Interviewer: The target is a helix-turn-helix domain-containing protein from Mesorhizobium: MPDINATQRTRLLRLKDAIASLRGLNLDHLVSLLTIAADPGLSVNELAEKTNTPQASTSRYVAVLAGRYQTDAAEPPIALVTQEISADDPRRRALYLTPEGHQAIMAIINVDEPTSGTEGEAA

The starting design is a 66-residue minibinder: HETLLEKLRKIRRKFGKVYESMPKPPRNAARPAEVAEFRRKLKRLLRLLEEMERLLEEEEEAEREQ

Modelled complex:
Amino acid sequence: MPDINATQRTRLLRLKDAIASLRGLNLDHLVSLLTIAADPGLSVNELAEKTNTPQASTSRYVAVLAGRYQTDAAEPPIALVTQEISADDPRRRALYLTPEGHQAIMAIINVDEPTSGTEGEAA
Amino acid sequence: HETLLEKLRKIRRKFGKVYESMPKPPRNAARPAEVAEFRRKLKRLLRLLEEMERLLEEEEEAEREQ
Repeated sequence: MPDINATQRTRLLRLKDAIASLRGLNLDHLVSLLTIAADPGLSVNELAEKTNTPQASTSRYVAVLAGRYQTDAAEPPIALVTQEISADDPRRRALYLTPEGHQAIMAIINVDEPTSGTEGEAA
Repeated sequence: HETLLEKLRKIRRKFGKVYESMPKPPRNAARPAEVAEFRRKLKRLLRLLEEMERLLEEEEEAEREQ
């Protein structure tokens, strides 16, 4: 029983660290990021509809995720998403994860993924 | 001041809504296998959050009984 609790505490600490590494993002930013990861190619308007969120708020969340606003973070903003002109409608801009966005999502999603350097030590 | 348990509950609720919004078979993904894998990993994360919430609730109850 104690070993199970120690394992869960390690996973909790990894989750806290993964969320903390996204400093300057609130939960609404993260929901937008996860939704784009789940359904690549959404426009901002489609993202707003899918998340039941006003388009103006969604546009601001996307601007933050695209690295266009500095959140109260010490580091320079990093683009986690990008907008690309859709091939079938040049007025439509489709949202995709950048490689950094993919890495951020995987850090949050893979909290039980072992790292070879930390396997026997909880530090 | 928000406790860790309260933060985890908010995360689980919000991420759970994303999971519930995904069709079980992906319909319109450019990479359907990648989207399906993301869905499975999100489900695992939600189960982990639920377990962590339960453990934290048990620790709070034990501390109150002390």

What is the site like?

Designer: It combines hydrophobic target helix residues, including Leu12, Val31, Leu34, Ile105 and Ile109, with polar ones such as Gln8 and Arg11. The target's N-terminus and its loop around Pro40 also contribute. Every structure and outcome here is computed, with nothing measured at the bench.

Interviewer: The first trial changes binder Leu45 to Ile and Glu59 to Ala. Would that improve on the parent sequence, meaning the best design so far?

Designer: No, it's a predicted setback. Both positions lie in helix 2, but neither design can be placed reliably on the target, so contacts offer no explanation.

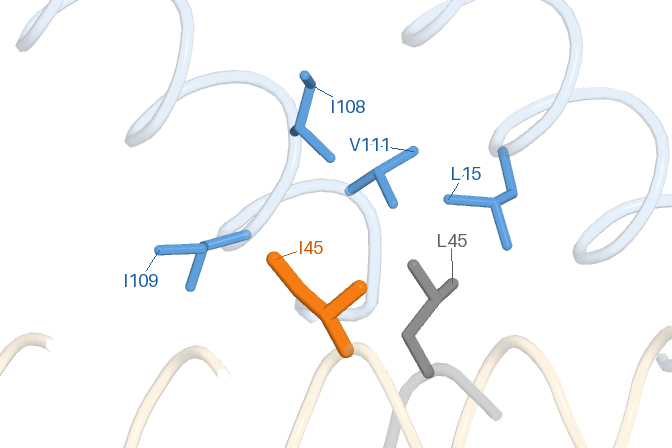
Binder Leu45 to Ile, with the old side chain gray, the new one orange, and target Leu15, Ile108, Ile109 and Val111 blue. The close-ups each come from a single predicted structure, whose polar contacts are dashed; some don't hold up in repeat predictions, and the text doesn't count them.

Interviewer: Is the Leu42 to Val variant worse at binding than the parent sequence?

Designer: Yes, it's predicted to be worse. Valine is shorter and less suited to a helix, which might unsettle helix 2, but there is still no dependable pose to consult.

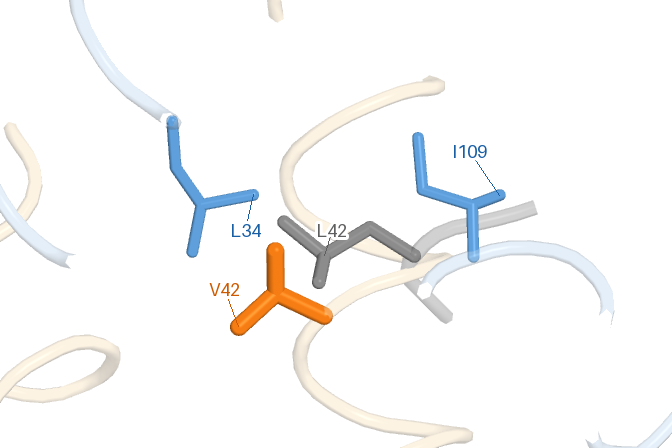
Binder Leu42 to Val, with target Leu34 and Ile109.

Interviewer: Would Asn28 to Val hurt the binder's grip?

Designer: No, it should improve it greatly, and this becomes the parent sequence. The binder now has a credible pose, yet Val28 makes no lasting target contact. It may act indirectly, by shaping the loop between the helices.

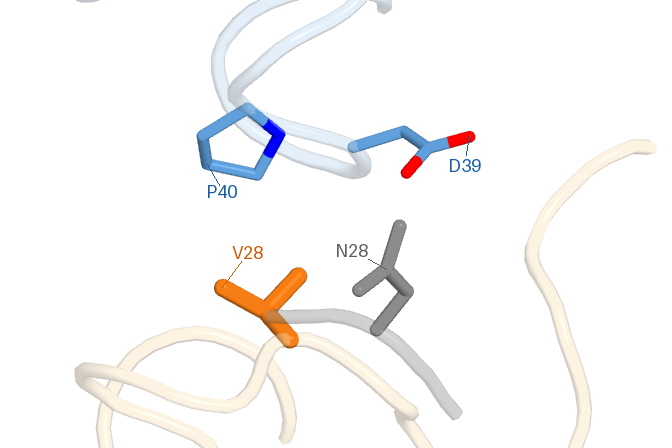
Binder Asn28 to Val, with the old binder laid onto the new pose, and target Asp39 and Pro40.

Interviewer: Would changing Phe38 to Ala give us a better binder?

Designer: No, the prediction is a large setback. From helix 2, Phe38 nestles against target Leu34, Ala37, Ala38, Ile105 and Ile109. With alanine the pose becomes uncertain, probably because a methyl group cannot fill that hydrophobic patch.

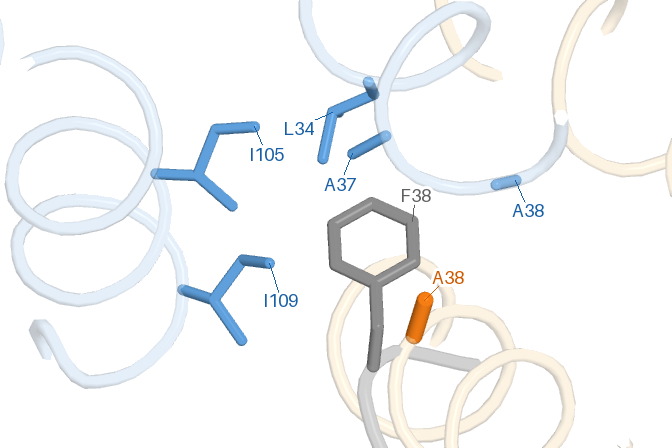
Binder Phe38 to Ala, with target Leu34, Ala37, Ala38, Ile105 and Ile109.

Interviewer: Is binding worse with Leu4 to Ile and Leu48 to Met?

Designer: Yes, as modelled. In helix 1, Leu4 rests against target Leu12, which isoleucine only grazes. In helix 2, Met48 keeps target Arg11 but trades Gln8 for Asp112. Either change could be responsible.

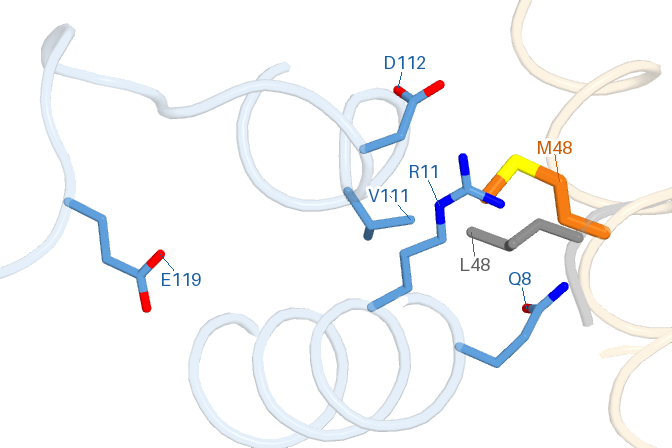
Binder Leu48 to Met, with target Gln8, Arg11 and Asp112.

Interviewer: Would Leu48 to Phe, Leu56 to Tyr and Glu63 to Ala together loosen its hold?

Designer: No, they're expected to strengthen it, and all three helix 2 changes carry forward. Phe48 keeps target Gln8 and Arg11 and adds Leu12, which binder Leu4 releases. Tyr56 reaches target Pro2, where leucine had no regular partner, while position 63 stays unengaged. Binder Glu59 also meets Pro2 and hydrogen-bonds to the target's Met1 backbone. The larger rings plausibly cover more surface, though no single change can take the credit.

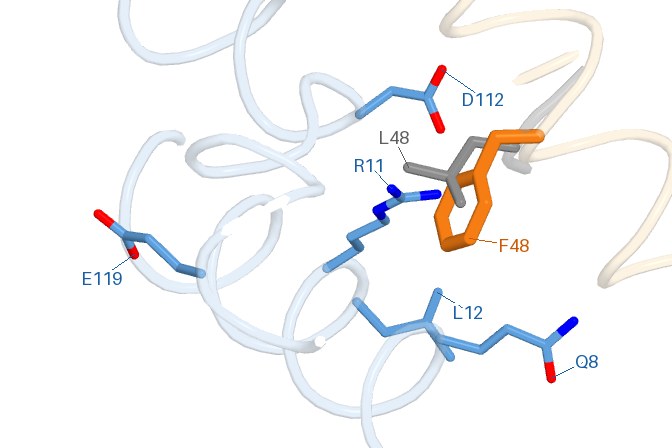
Binder Leu48 to Phe, with target Gln8, Arg11 and Leu12.

Interviewer: Would Lys24 to Gly with Glu51 to Arg improve on that parent sequence?

Designer: No, it's a computed setback. Loop position 24 has no consistent contact either way. In helix 2, Glu51 hydrogen-bonds to target Gln8, which arginine merely brushes. Binder Tyr56 loses target Pro2, and Glu59 leaves target Met1 for a salt bridge with Arg9. New contacts with target Leu42 and Asn5 apparently don't compensate.

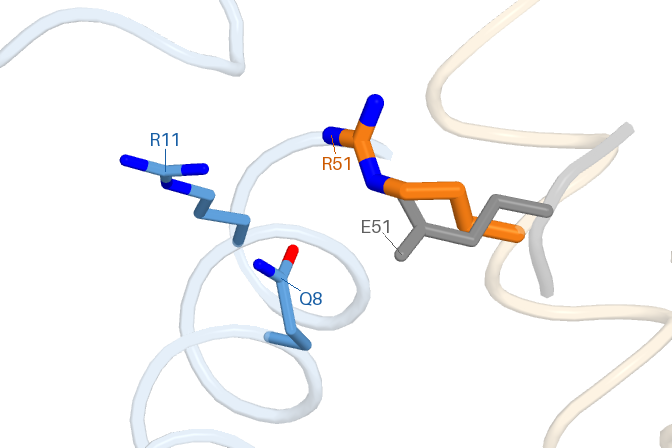
Binder Glu51 to Arg, with target Gln8 and Arg11.

Interviewer: Does Leu49 to Ile with Glu51 to Arg bind worse than the parent sequence?

Designer: No, they're predicted to be comparable, so the parent sequence stays. Ile49, in helix 2, settles against target Leu15, which leucine hardly reaches. That added packing may offset the lost hydrogen bond to target Gln8.

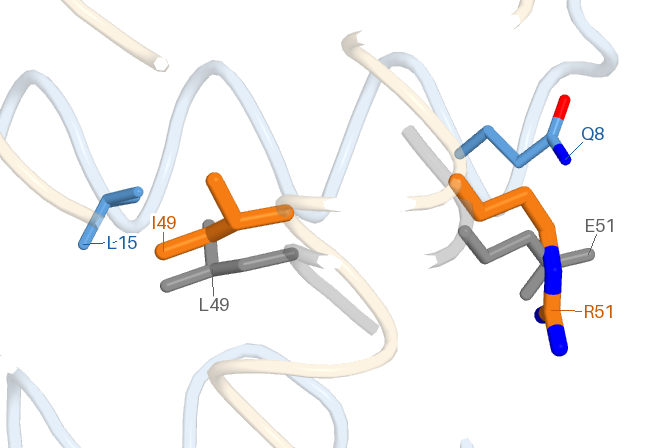
Binder Leu49 to Ile and Glu51 to Arg, with target Gln8 and Leu15.

Interviewer: Would Arg31 to Lys weaken the grip?

Designer: No, predicted binding holds steady, and the change isn't kept. This loop position stays positive, with no persistent target contact for either residue. Binder Ser21 picks up target Lys50, without evident benefit.

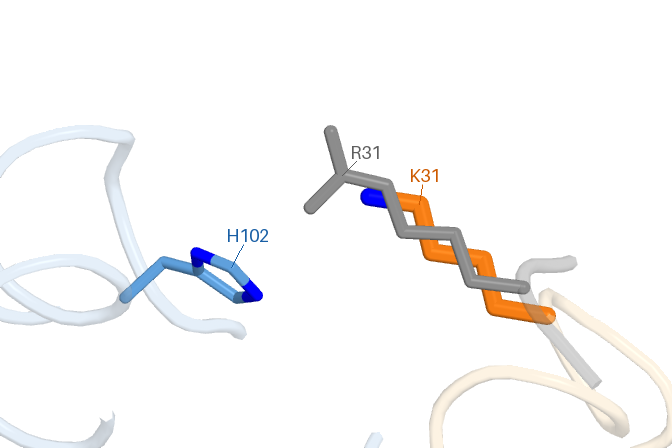
Binder Arg31 to Lys, with target His102.

Interviewer: Would adopting Arg27 to Asn and Phe48 to Arg be an improvement?

Designer: No, a large setback is predicted. Asn27 removes a positive loop charge near target Lys50, but Arg48 puts one beside target Arg11 and gives up the ring's packing against Gln8, Arg11 and Leu12. Contacts with the target's N-terminus also fall away, although binder Leu4 and Tyr56 take up Leu12. I suspect position 48, but this trial doesn't isolate it.

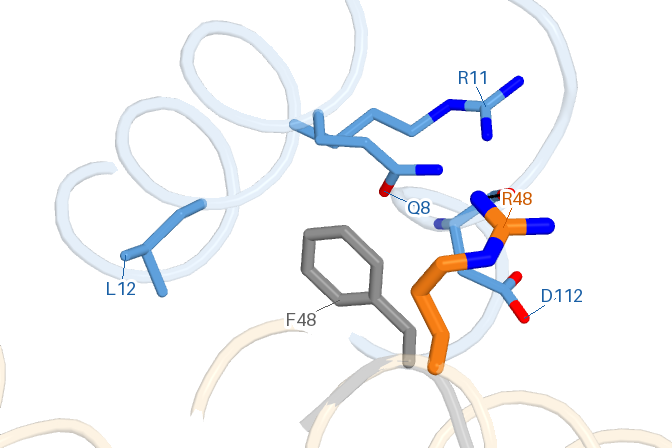
Binder Phe48 to Arg, with target Gln8, Arg11, Leu12 and Asp112.

Interviewer: Is a variant with Arg31 to Lys, Glu34 to Ser and Glu51 to Arg a poorer binder?

Designer: Yes, far poorer by prediction, with no trustworthy pose. In the parent sequence, Glu34 in helix 2 skims target His102 and Glu51 bonds to target Gln8. Those modest contacts don't readily explain so large a drop.

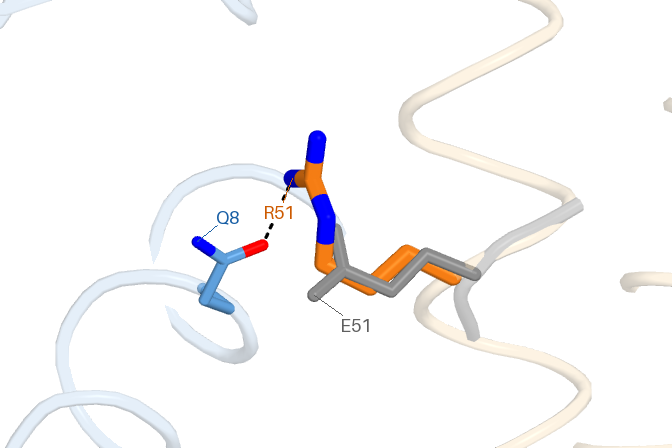
Binder Glu51 to Arg, with target Gln8.

Interviewer: Would Glu51 to Arg alone hurt binding?

Designer: Yes, it's expected to weaken it. The hydrogen bond to target Gln8 dwindles to a glancing touch. Binder Tyr56 shifts from target Pro2 to Leu12, and Glu59 from target Met1 to Arg9, so the cost may include a rearrangement further along helix 2.

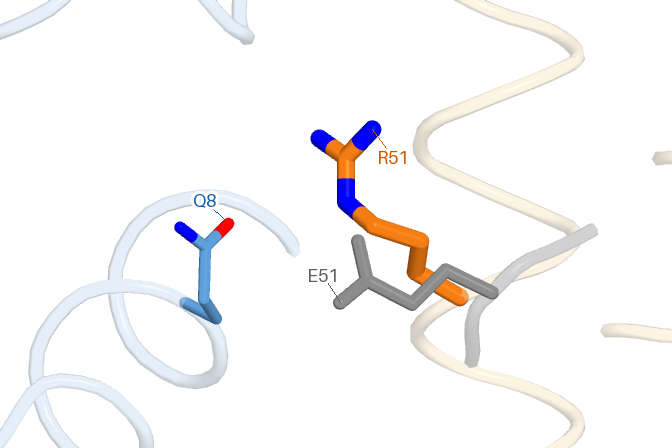
Binder Glu51 to Arg, shown with target Gln8.

Interviewer: Would we gain by switching to Val28 to Phe plus Phe38 to Tyr?

Designer: No, it's a major predicted setback, and the binder's placement becomes unclear. Val28 lightly touches target Pro40 in the parent sequence, while Phe38 occupies the hydrophobic patch. A bulkier loop residue, a hydroxyl in that patch, or both could be the trouble.

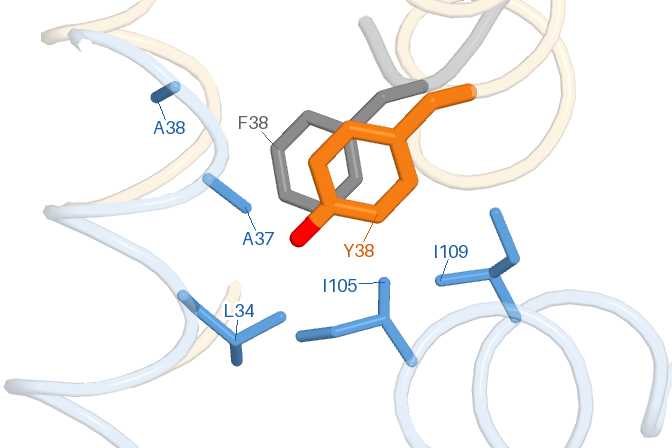
Binder Phe38 to Tyr, with target Leu34, Ala37, Ala38, Ile105 and Ile109.

Interviewer: Is Phe38 to His with Glu51 to Asp worse at binding?

Designer: Yes, it's computed to be worse. His38 hydrogen-bonds to target His102 and the Ala37 backbone and retains Ile105 and Ile109, but loses Leu34 and Ala38. The shorter Asp51 no longer holds target Gln8, and binder Arg44 loses its salt bridge to target Asp112. The new polar bonds seem insufficient to cover the combined losses.

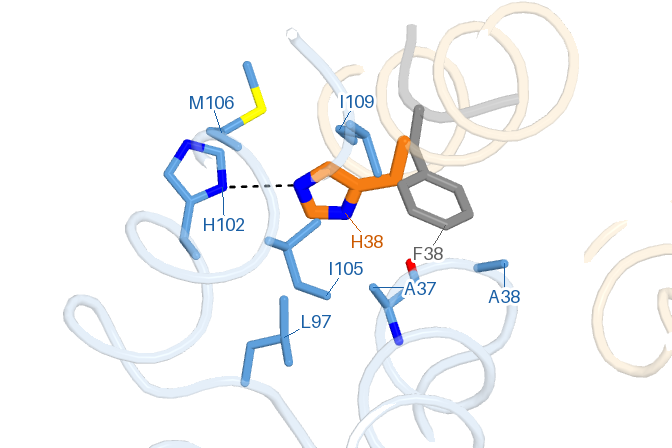
Binder Phe38 to His, with target Ala37, Ala38, His102, Ile105 and Ile109.

Interviewer: Would Val18 to Tyr harm the binder's hold?

Designer: Yes, modelled binding weakens sharply, and no reliable pose remains. Val18, in helix 1, fits against target Val31 and Leu34. Tyrosine is probably too large for that space.

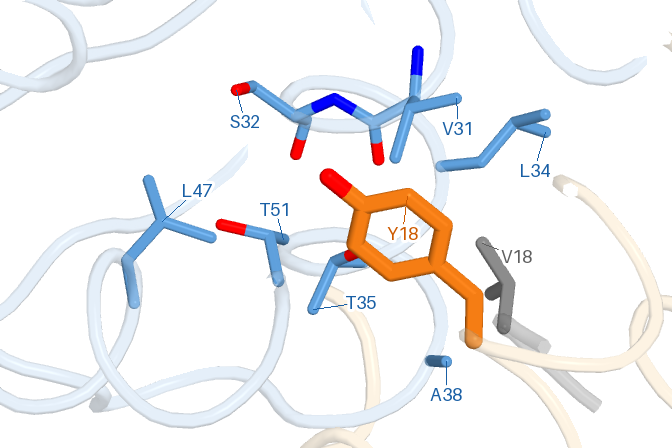
Binder Val18 to Tyr, with the variant laid onto the earlier design's pose, and target Val31, Leu34 and Thr35.

Interviewer: Would Pro32 to Arg with Glu51 to Arg improve on the parent sequence?

Designer: Yes, it's a predicted improvement, and both changes are kept. Position 32, at the start of helix 2, has no stable target contact before or after. Nearby, though, binder Arg27 now lies against target Gly41 and Leu42, and binder Arg31 against Pro40. Arg51 loses the bond to target Gln8 and sits near the like-charged Arg11, and salt bridges to target Asp28 and Asp112 disappear. Since Glu51 to Arg alone fares worse, Pro32 to Arg appears to supply the gain in this pairing, perhaps by letting the loop settle onto the target.

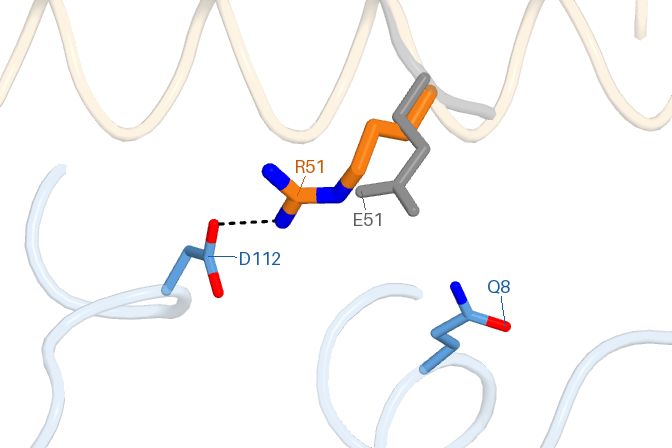
Binder Glu51 to Arg, with target Gln8 and Asp112.

Interviewer: Which design is best overall?

Designer: That one, which has a confident modelled interface and is predicted to bind far better than the start. It carries Asn28 to Val, Pro32 to Arg, Leu48 to Phe, Glu51 to Arg, Leu56 to Tyr and Glu63 to Ala: HETLLEKLRKIRRKFGKVYESMPKPPRVAARRAEVAEFRRKLKRLLRFLERMERLYEEEEEAAREQ

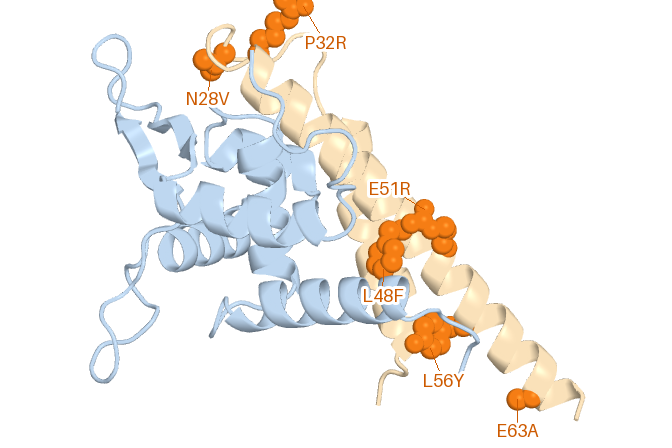
The final complex, with the target pale blue, the binder pale orange, and side chains that differ from the start as orange spheres.

Interviewer: What does this target want from a binder?

Designer: The predictions favor hydrophobic side chains of suitable size: Phe38 on the patch around target Leu34, Ile105 and Ile109, a compact Val18 against target Leu34, and Phe48 against target Arg11 and Leu12. Binder Met52, Leu55, Tyr56 and Glu59 extend the interface toward the target's N-terminus, though Phe48 and Tyr56 earn their place only as part of a group.

Polar contacts surround that packing. Binder Arg27 forms salt bridges with target Asp39 and Glu46, Arg44 pairs with target Glu113, and Lys41 hydrogen-bonds to target Asn110. The predictions also favor valine at 28 and arginine at 32, which scarcely meet the target and may instead position the loop.

They argue against alanine at 38, tyrosine at 18, valine at 42 and, from combined changes, polar rings at 38 or a positive charge at 48. Arg51 is unfavorable on its own, so its presence in the best design is no reason to copy it.